A leucine on a helix lies at the centre of this site, with the starting nanobody's framework and loops gathered around it. It belongs to the target, a ChrR-like cupin domain-containing protein from Gammaproteobacteria.

Target sequence: MMTNEAKFHPTAEQLGGFARGTLTAGMNVVVSAHVELCDDCRGKISSLEAEAAAEMLQEIPEARPSNKEFSSMVDSIVNHPQMQLNEQGSDSVTKIHMLEHSVSLPKVLVKVASEGLVWKKLAGGINQASVTLDDQTQCEFLYMKPGSQVPVHKHQGSEVTLVLDGSFSDELGHYKQSDFVVRTASDMHQPASEEGCLCFAVLDSPLTFTKGLARLLNPFIRYRFRRATAAASL

Starting nanobody (VHH): EVQLVESGGGLVQTGGSLRLSCTASGSISSFNAMGWYRQVPGTQYELVAGITSNGALIYEDSVKGRFTISRDNAKNTLYLQMNSLKPEDTGMYYCAGIQFSLGRISWGQGTQVTVSS

Here is the predicted structure of the unmutated complex.
């Protein structure tokens, strides 16, 4: 669908987990969204799925199974919303409240946003709309206004950011639409966006600000993360 | 739901050939993998040959070099070309396909292959 060549992709582990259905719902959604935008990763997922199906062929039991019996086993291995969403030539255009223009979103994210996003303003020209997908990750749409910066921070775990519109930069590179940016516990960075950026982010731990007055926000950031993940635990 | 129907079985002499066909009621491109199984009544099913959507091939050791699996997406048909047949190849042959995204396996009714001495 998208013809832009993404330069930053999910890791081999993330793609493998996606193909086998072992990712959290938040991670599954963000990988699925990237796969809709990236032909290379779509091809890798197709190959991994073929390998998994070959293994299933070799493991069929001694009696001919019914479709119902086998379906429950496969459901535990495969969870690929994008298989239902891999329609060619279809991008959903939607209106994001914080933007003055329509944005083409991957179908899985249109569905995630379908009941409306509630935007909150954060420091530094950053706007956030949280979504609840599971009890292990904090999932959110982020809009960085033109000229905005996030204070220098580091991660306690993993952060994944998929660029949906516009671009942002940090010390390691410049990231545009379709780029899937992975940061881990050892990374410290300060994202900035000159032109503005709409992103979808998935975090498995709260951020820690490491410089300046922004360190005063760390208790609120940890509280916010706990609240976001607790909301999924019904 | 895609249904699979086998054909092409029959009685053949040792050393002969048969070509099995498995025709789908829908597109076989929806299957991530397809395969042929065989069973002598009262025994376990044995995977004879398999093919993935990316063209990878699987053969049971005793049929390598004698059997060839192939698929024709335009005709929605899976084939098993069986050459140099032996009495040990006698059995009921079944076609199966895996639709990974749907968590479903489709399974045919079978076609009999009998190889006489």
């Amino acid at each position: 669908m998208m013809t832009n060549e993404a330069k930053f992709h999910p890791t081999a582990e993330q793609l493998g987990g996606f193909a086998r259905g072992t990712l959290t719902a938040g991670m599954n959604v963000v990988v699925s969204a990237h796969v809709e935008l990236c032909d290379d990763c779509r091809g890798k997922i197709s190959s991994l799925e073929a390998e998994a199906a070959a293994e299933m062929l070799q493991e069929i039991p001694e009696a001919r199974p019914s479709n119902k019996e086998f379906s429950s086993m496969v459901d535990s291995i495969v969870n690929h919303p994008q298989m239902q969403l891999n329609e060619q030539g279809s991008d959903s255009v939607t209106k994001i409240h914080m933007l003055e223009h329509s944005v083409s979103l991957p179908k899985v994210l249109v569905k995630v946003a379908s009941e409306g996003l509630v935007w909150k303003k954060l420091a530094g020209g950053i706007n956030q709309a949280s979504v609840t997908l599971d009890d292990q990750t904090q999932c959110e749409f982020l809009y960085m206004k033109p000229g905005s910066q996030v204070p220098v921070h580091k991660h306690q775990g993993s952060e994944v950011t998929l660029v949906l519109d516009g671009s942002f930069s940090d010390e390691l590179g410049h990231y545009k639409q379709s780029d899937f940016v992975v940061r881990t516990a050892s990374d410290m960075h300060q994202p900035a966006s000159e032109e503005g950026c709409l992103c979808f982010a998935v975090l498995d731990s709260p951020l820690t600000f490491t410089k300046g007055l922004a360190r005063l926000l760390n208790p609120f950031i940890r509280y916010r993360f706990r609240r976001a993940t607790a909301a999924a635990s019904l | 739901e895609v249904q699979l129907v086998e054909s092409g079985g029959g009685l053949v002499q040792t050393g002969g050939s048969l070509r099995l066909s498995c025709t789908a009621s829908g597109s076989i491109s929806s299957f991530n993998a397809m395969g042929w199984y065989r069973q002598v009544p009262g025994t376990q099913y044995e995977l004879v040959a398999g093919i993935t959507s990316n063209g990878a091939l699987i053969y049971e050791d005793s049929v390598k070099g004698r059997f060839t699996i192939s698929r024709d997406n335009a005709k929605n048909t899976l084939y098993l070309q069986m050459n140099s047949l032996k009495p040990e190849d006698t059995g009921m042959y079944y076609c199966a396909g895996i639709q990974f995204s749907l968590g479903r396996i489709s399974w045919g009714q079978g076609t009999q292959v009998t190889v006489s001495s």

Every structure and outcome here is a computed view of the interface, and none comes from an experiment. Numbering is sequential along each chain. Substitutions are always in the binder, and each variant is compared with the reference, the best design so far.

## Variant 1

Briefly, what do Ala33→Ile, Gly35→Glu, Thr52→Asn and Leu102→Ile do to binding?

Prediction: They impair it.

In the reference, CDR1's Ala33 rests against target Ala53 and the central leucine, Leu57, which Gly35 also grazes. Thr52 in CDR2 meets target Ala50, and Leu102 in CDR3 brushes target Ser71. The variant cannot be placed reliably, so crowding near Leu57 is only a possible cause.

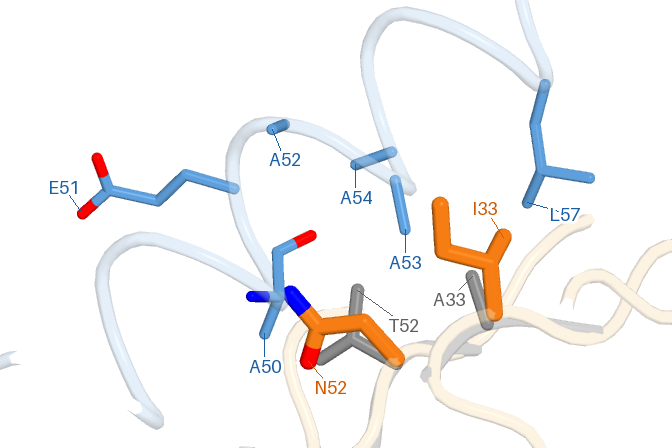
Ala33→Ile and Thr52→Asn laid onto the earlier pose, with old side chains gray, new ones orange and target residues, including Ala50, Ala53 and Leu57, blue. Here and below, any dashes link polar atoms that lie close in one sampled model; a bond that most other predictions lack is treated as absent in the text.

## Variant 2

Up, down or flat: where does binding go with Asn54→His and Phe100→Trp?

Prediction: Up, by a large margin.

In CDR2, Asn54 only skims the helix, whereas His54 lies against target Ser46 and Ser47 and hydrogen-bonds to Ser46. In CDR3, Trp100 keeps the phenylalanine's contacts with target Glu49, Ala52 and Met56 and adds Ala53, Phe70 and Met73. Its ring has an NH that phenylalanine lacks, and it hydrogen-bonds to the backbone of target Ala19.

Nearby, Ile98 and the Gly103 backbone engage target Phe70, and Arg104 forms a salt bridge with target Glu69. Either substitution could drive the gain, and both enter the new reference.

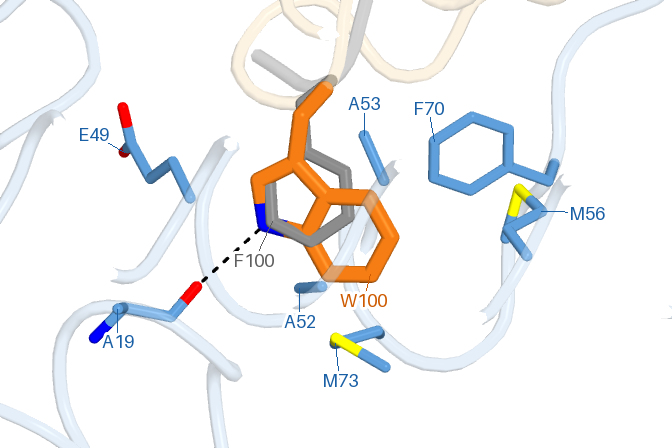
Phe100→Trp with target Ala19, Glu49, Met56, Phe70 and Met73.

## Variant 3

True or false: relative to the reference, Ile98→Val with Arg104→His would favor binding.

Prediction: False; the pair would disfavor it.

Valine, a carbon shorter, keeps target Ala53 and Leu57 but no longer reaches Met56 or Phe70. His104 gives up the salt bridge and only grazes target Met56. Trp100 and Gly103 also lose target Phe70, suggesting a looser CDR3.

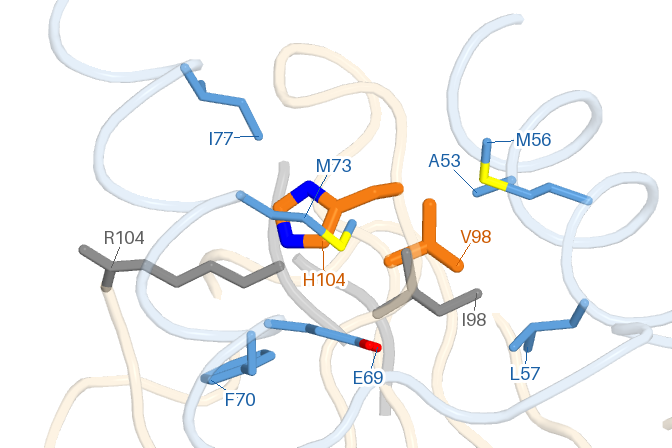
Ile98→Val and Arg104→His with target Met56, Leu57, Glu69 and Phe70.

## Variant 4

What happens to binding with Arg104→His and Ser106→Phe?

Prediction: It gets weaker.

The salt bridge to target Glu69 disappears again. Ser106 lightly touches target Asn67, but the phenylalanine replacing it finds no lasting partner. Ile98 also loses target Phe70, and framework Trp107 loses its backbone hydrogen bond to target Asn67. Nothing appears to compensate.

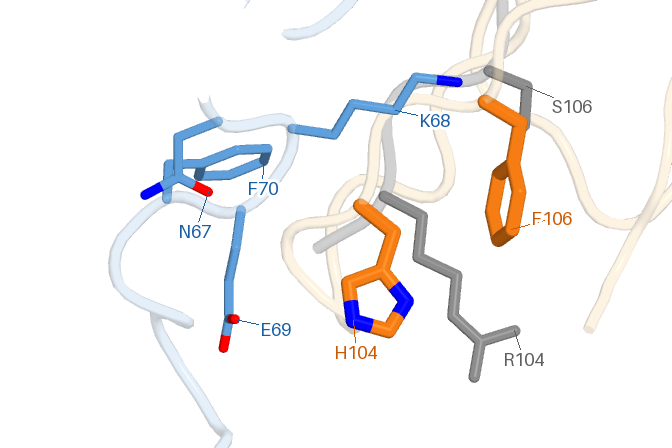
Arg104→His and Ser106→Phe with target Asn67, Lys68, Glu69 and Phe70.

## Variant 5

Would Ile98→Val, Gly103→Arg, Arg104→His and Ser106→Phe make a stronger or weaker binder?

Prediction: Stronger.

Position 103 trades a backbone hydrogen bond with target Phe70 for a hydrogen bond to the backbone of target Arg20. His104, though lacking the salt bridge, now settles against target Pro65 and Phe70, and Phe106 against target Asn67 and Phe70. Leu102 also reaches that target ring, which Val98 and Trp100 relinquish, while Ile105 gains target Leu57.

The substitutions shared with variants 3 and 4 fare poorly there, so Arg103 may support a loop arrangement that suits them, though it is never tested alone. All four are carried into the new reference.

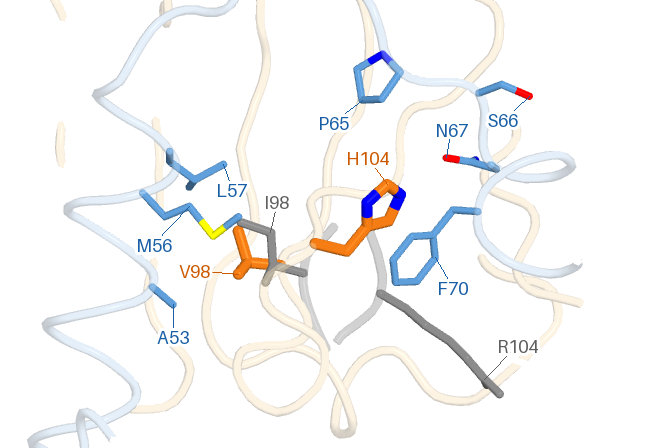
Ile98→Val and Arg104→His with target Ala53, Leu57, Pro65 and Phe70.

## Variant 6

Is Asn32→Leu with Ala33→Pro a gain-of-affinity change?

Prediction: No, affinity falls sharply.

Asn32 skims target Glu49, Ala50 and Ala53, while Ala33 fits against target Ala53 and Leu57. No dependable pose emerges for the variant. Proline removes a backbone NH and might distort CDR1, but the leucine could also be responsible.

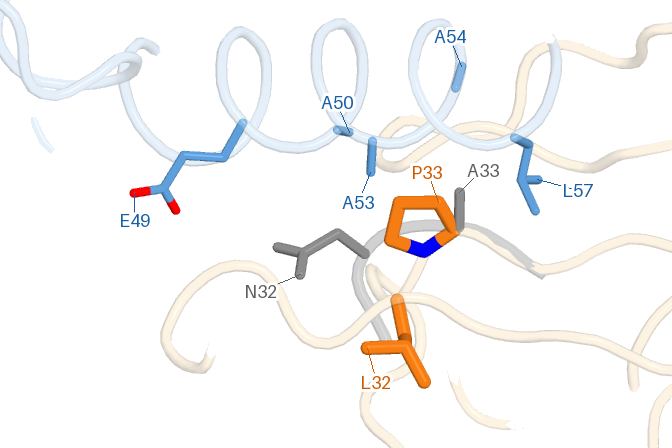
Ala33→Pro and Asn32→Leu laid onto the earlier pose, near target Glu49, Ala53 and Leu57.

## Variant 7

In brief, how do His54→Leu and Arg103→Trp affect binding?

Prediction: They impair it severely.

Leucine's side chain cannot reproduce the hydrogen bond to target Ser46, and rigid tryptophan may miss the target Arg20 backbone that flexible arginine reaches. Both explanations are inferences, since the variant's placement is uncertain.

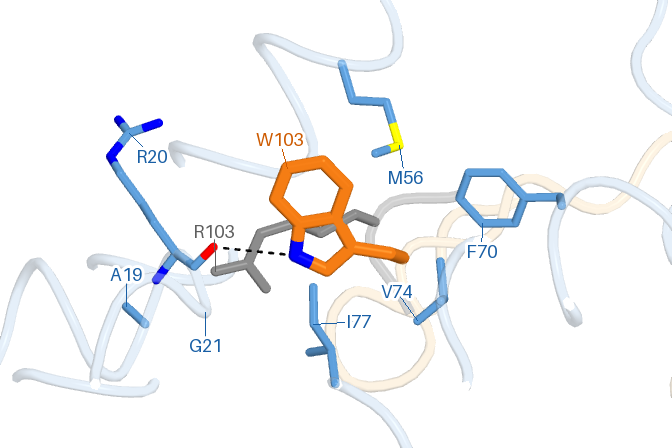
Arg103→Trp with target Ala19, Arg20, Gly21 and Phe70.

## Variant 8

Does binding go up, go down or stay flat with Ala33→Ile, Ser53→Gly, Ile58→Val and Val98→Pro?

Prediction: Far down.

Ala33 and Val98 both cover target Ala53 and Leu57. In CDR2, Ile58 meets target Ala54 and Gln58, and Ser53 brushes target Ala50. Altering side-chain size and backbone freedom together may spoil the fit along the helix, but there is no trustworthy pose to show how.

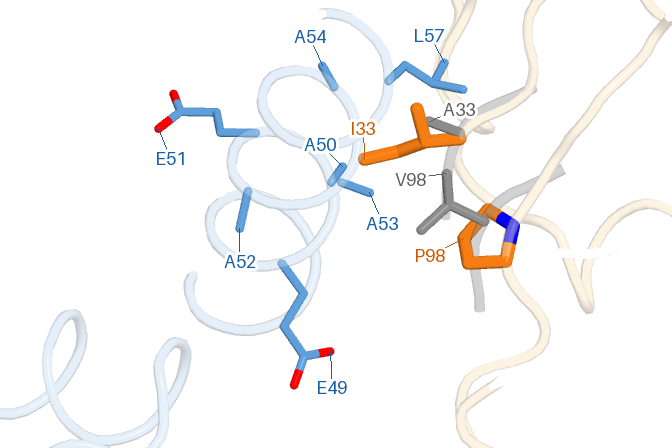
Ala33→Ile and Val98→Pro laid onto the earlier pose, near target Ala53, Ala54 and Leu57.

## Variant 9

True or false: His54→Tyr, Trp100→Leu, Leu102→Ile and Ile105→Phe would favor binding.

Prediction: False; they would strongly disfavor it.

Leucine lacks the donor that Trp100 offers target Ala19. The other substitutions reshape side chains already in use: His54 at target Ser46, Leu102 at target Phe70, and Ile105 at target Met56 and Leu57. The modelled complex is too uncertain to apportion the loss.

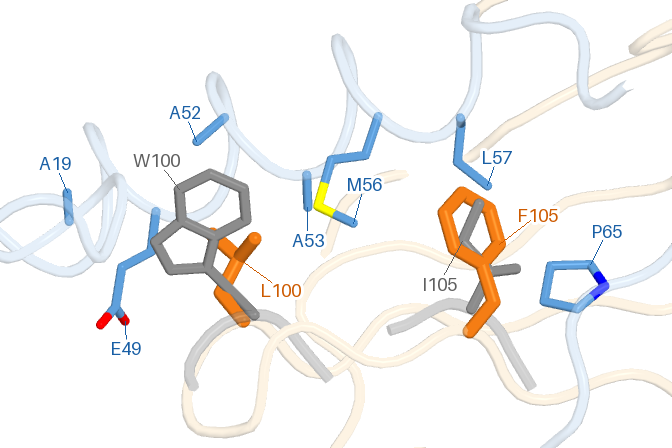
Trp100→Leu and Ile105→Phe with target Ala19, Met56, Leu57 and Pro65.

## Variant 10

What becomes of binding with Val98→Ile, Arg103→Lys, His104→Ser and Phe106→Ser?

Prediction: It gets much weaker.

Ile98 regains target Met56 and Phe70, Lys103 leaves target Arg20 for a salt bridge with Asp75, and Ser104 hydrogen-bonds to target Asn67. However, binder positions 102, 104 and 106 all release target Phe70, and Ile105 leaves target Met56 and Leu57. The new contacts apparently cannot replace that arrangement, even with the charge at 103 preserved.

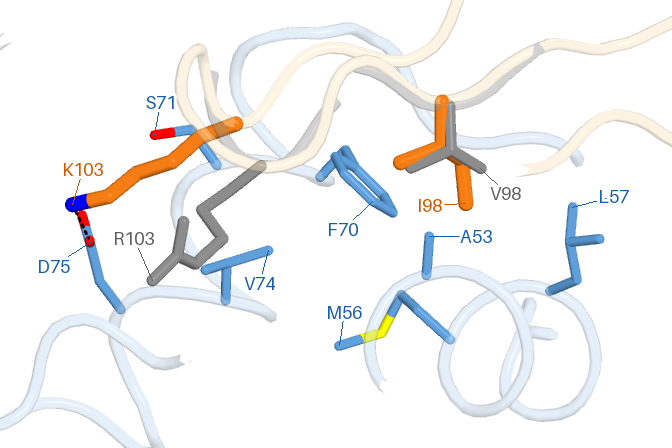
Arg103→Lys and Val98→Ile, with the old binder laid onto the new pose, near target Met56, Phe70 and Asp75.

## Variant 11

With His54→Asp and Trp100→Leu, is the binder stronger or weaker?

Prediction: Weaker.

Asp54 touches target Ala50 in place of Ser46 and Ser47. Leu100 still lies along the helix, at target Glu49, Ala52, Ala53 and Met56, but loses Ala19 and Arg20. Both positions thus keep some packing and surrender their hydrogen bonds, a plausible source of the decline.

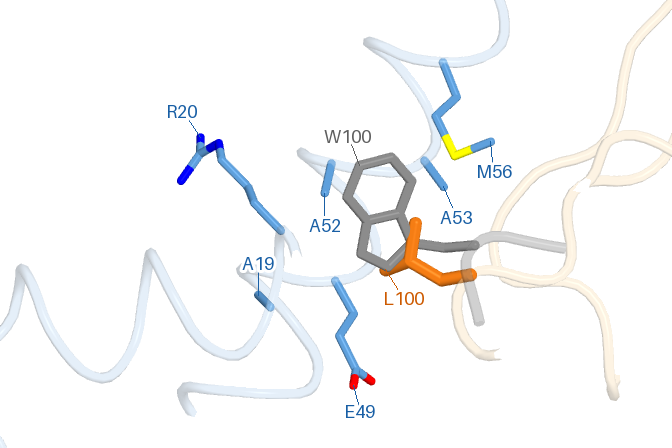
Trp100→Leu with target Ala19, Arg20, Glu49 and Met56.

## Variant 12

Do Trp100→Leu and His104→Thr bring a gain in affinity?

Prediction: No, they greatly reduce it.

Here Leu100 loses target Met56 as well as Ala19 and Arg20. Thr104 retains target Phe70 but not Pro65, and Leu102 and Phe106 come away from that phenylalanine. The rings at 100 and 104 may help hold their CDR3 neighbours in place.

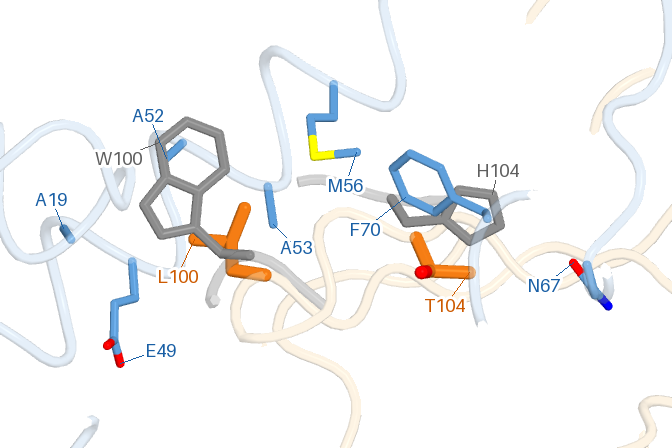
Trp100→Leu and His104→Thr with target Ala19, Met56, Asn67 and Phe70.

## Variant 13

In short, what is the effect of Gly35→Ile and Phe106→Tyr on binding?

Prediction: They impair it greatly.

Gly35 sits at the edge of target Leu57, where a branched side chain may not fit. Tyrosine adds a hydroxyl to the ring that meets target Asn67 and Phe70. Without a credible pose, neither can be singled out.

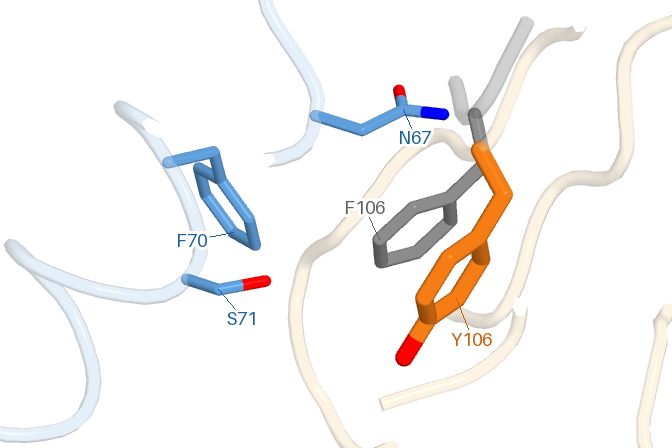
Phe106→Tyr laid onto the earlier pose, near target Asn67, Phe70 and Ser71.

## Variant 14

Up, down or flat: how does binding respond to Ser53→Ala, Leu102→Arg, Arg103→Ser and Phe106→Gln?

Prediction: Down, steeply.

Ser53 has only marginal contact with target Ala50. Leu102 and Phe106, however, give target Phe70 nonpolar cover that arginine and glutamine would probably supply poorly, and Ser103 may be too short to reach target Arg20. The variant's own contacts remain unresolved.

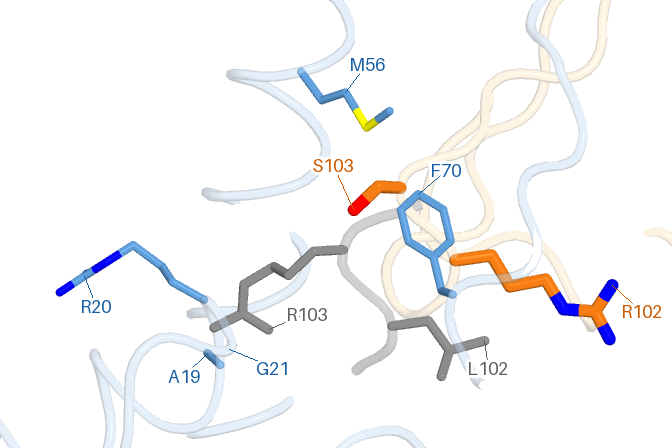
Arg103→Ser and Leu102→Arg with target Arg20, Met56 and Phe70.

## Variant 15

True or false: His54→Asp, Trp100→Leu, Arg103→Leu and His104→Ser would help binding.

Prediction: False; they would hurt it greatly.

As in variant 11, the hydrogen bonds to target Ser46 and Ala19 vanish. In addition, Leu103 and Ser104 abandon target Arg20, Pro65 and Phe70 and merely brush Met56. The larger decline suggests that Arg103 and His104, taken together, contribute.

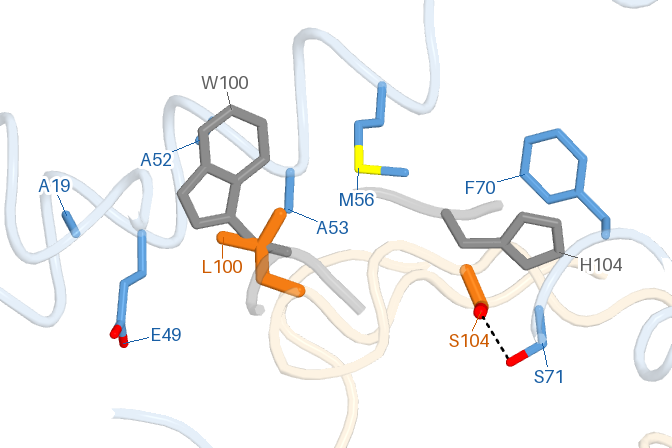
Trp100→Leu and His104→Ser with target Ala19, Met56 and Phe70.

## Variant 16

What happens to binding if we choose Thr52→Trp and Phe106→Tyr?

Prediction: It becomes far weaker.

Thr52 contacts target Ala50, whereas the bulky tryptophan meets target Ala54. It may displace CDR2, since His54 loses its packing against target Ser46 and Ser47, and Ile58 loses target Gln58. Tyr106 also fails to keep target Asn67 and Phe70, so either substitution could be costly.

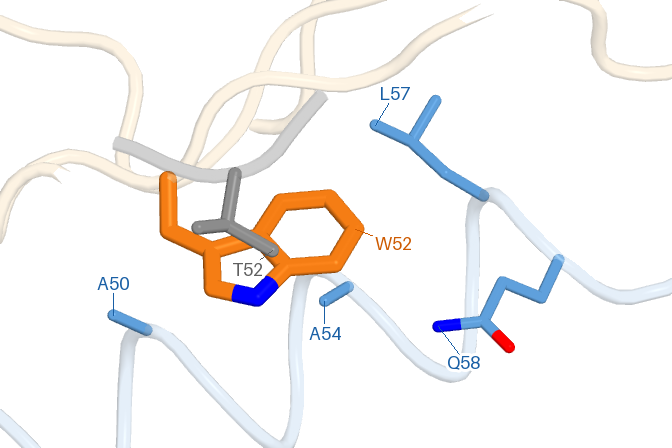
Thr52→Trp with target Ala50, Ala54, Leu57 and Gln58.

## Variant 17

Does affinity gain from Asn32→Gly, Gly35→Lys, Ala96→Pro and Phe106→Gln?

Prediction: No, it drops sharply.

Asn32 skirts the helix, while Gly35 and CDR3's Ala96 just reach target Leu57. Lysine would bring bulk and charge beside that leucine, proline could strain the base of CDR3, and glutamine removes an aromatic partner of target Phe70. With no reliable pose, these reasons remain tentative.

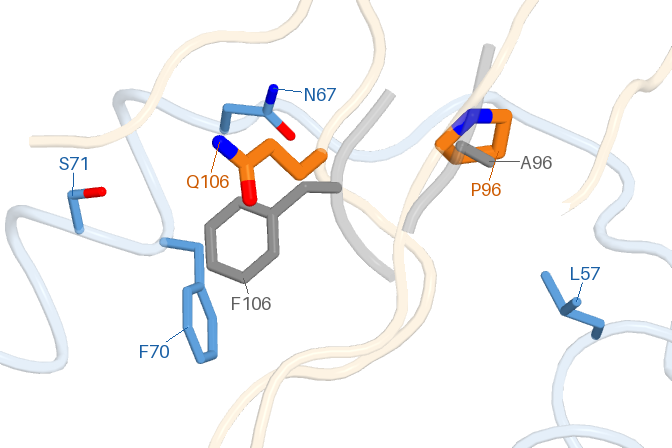
Phe106→Gln and Ala96→Pro laid onto the earlier pose, near target Leu57, Asn67 and Phe70.

## What the target asks of a binder

The best design is variant 5, carrying Asn54→His, Ile98→Val, Phe100→Trp, Gly103→Arg, Arg104→His and Ser106→Phe. It is predicted to bind far better than the start, and its interface is modelled with moderate confidence.

Final sequence: EVQLVESGGGLVQTGGSLRLSCTASGSISSFNAMGWYRQVPGTQYELVAGITSHGALIYEDSVKGRFTISRDNAKNTLYLQMNSLKPEDTGMYYCAGVQWSLRHIFWGQGTQVTVSS

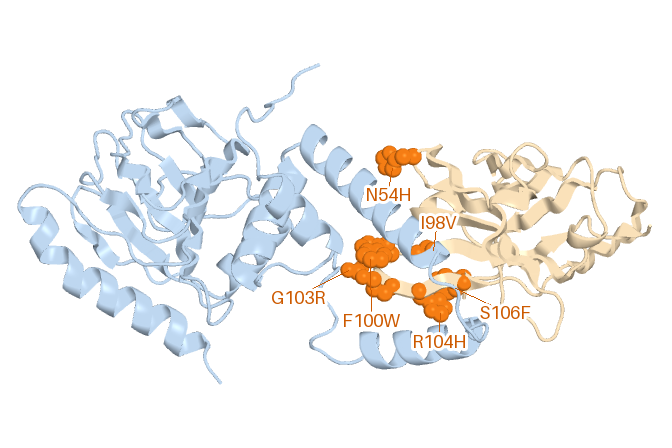
The whole final complex, with the target pale blue, the binder pale orange and side chains that differ from the start as orange spheres.

The predictions favor a close, largely nonpolar fit around target Ala53 and Leu57, supplied by binder Ala33, Val98 and Ile105 with framework Tyr37 and Leu47. They favor hydrogen-bonding side chains alongside it: His54 for target Ser46, Trp100 for the backbone of target Ala19, and Arg103 for that of target Arg20. Target Phe70 is best served by the nonpolar and aromatic surfaces of Leu102, His104 and Phe106, while the framework around Trp107 holds the target loop at Arg64.

The predictions disfavor variants with bulk at binder positions 33, 35 or 52, proline at 33, 96 or 98, leucine at 100, or a more polar replacement for Phe106. These preferences are inferred from grouped substitutions, and CDR3 is best treated as a unit: Val98, His104 and Phe106 appear in an improved design only together and with Arg103.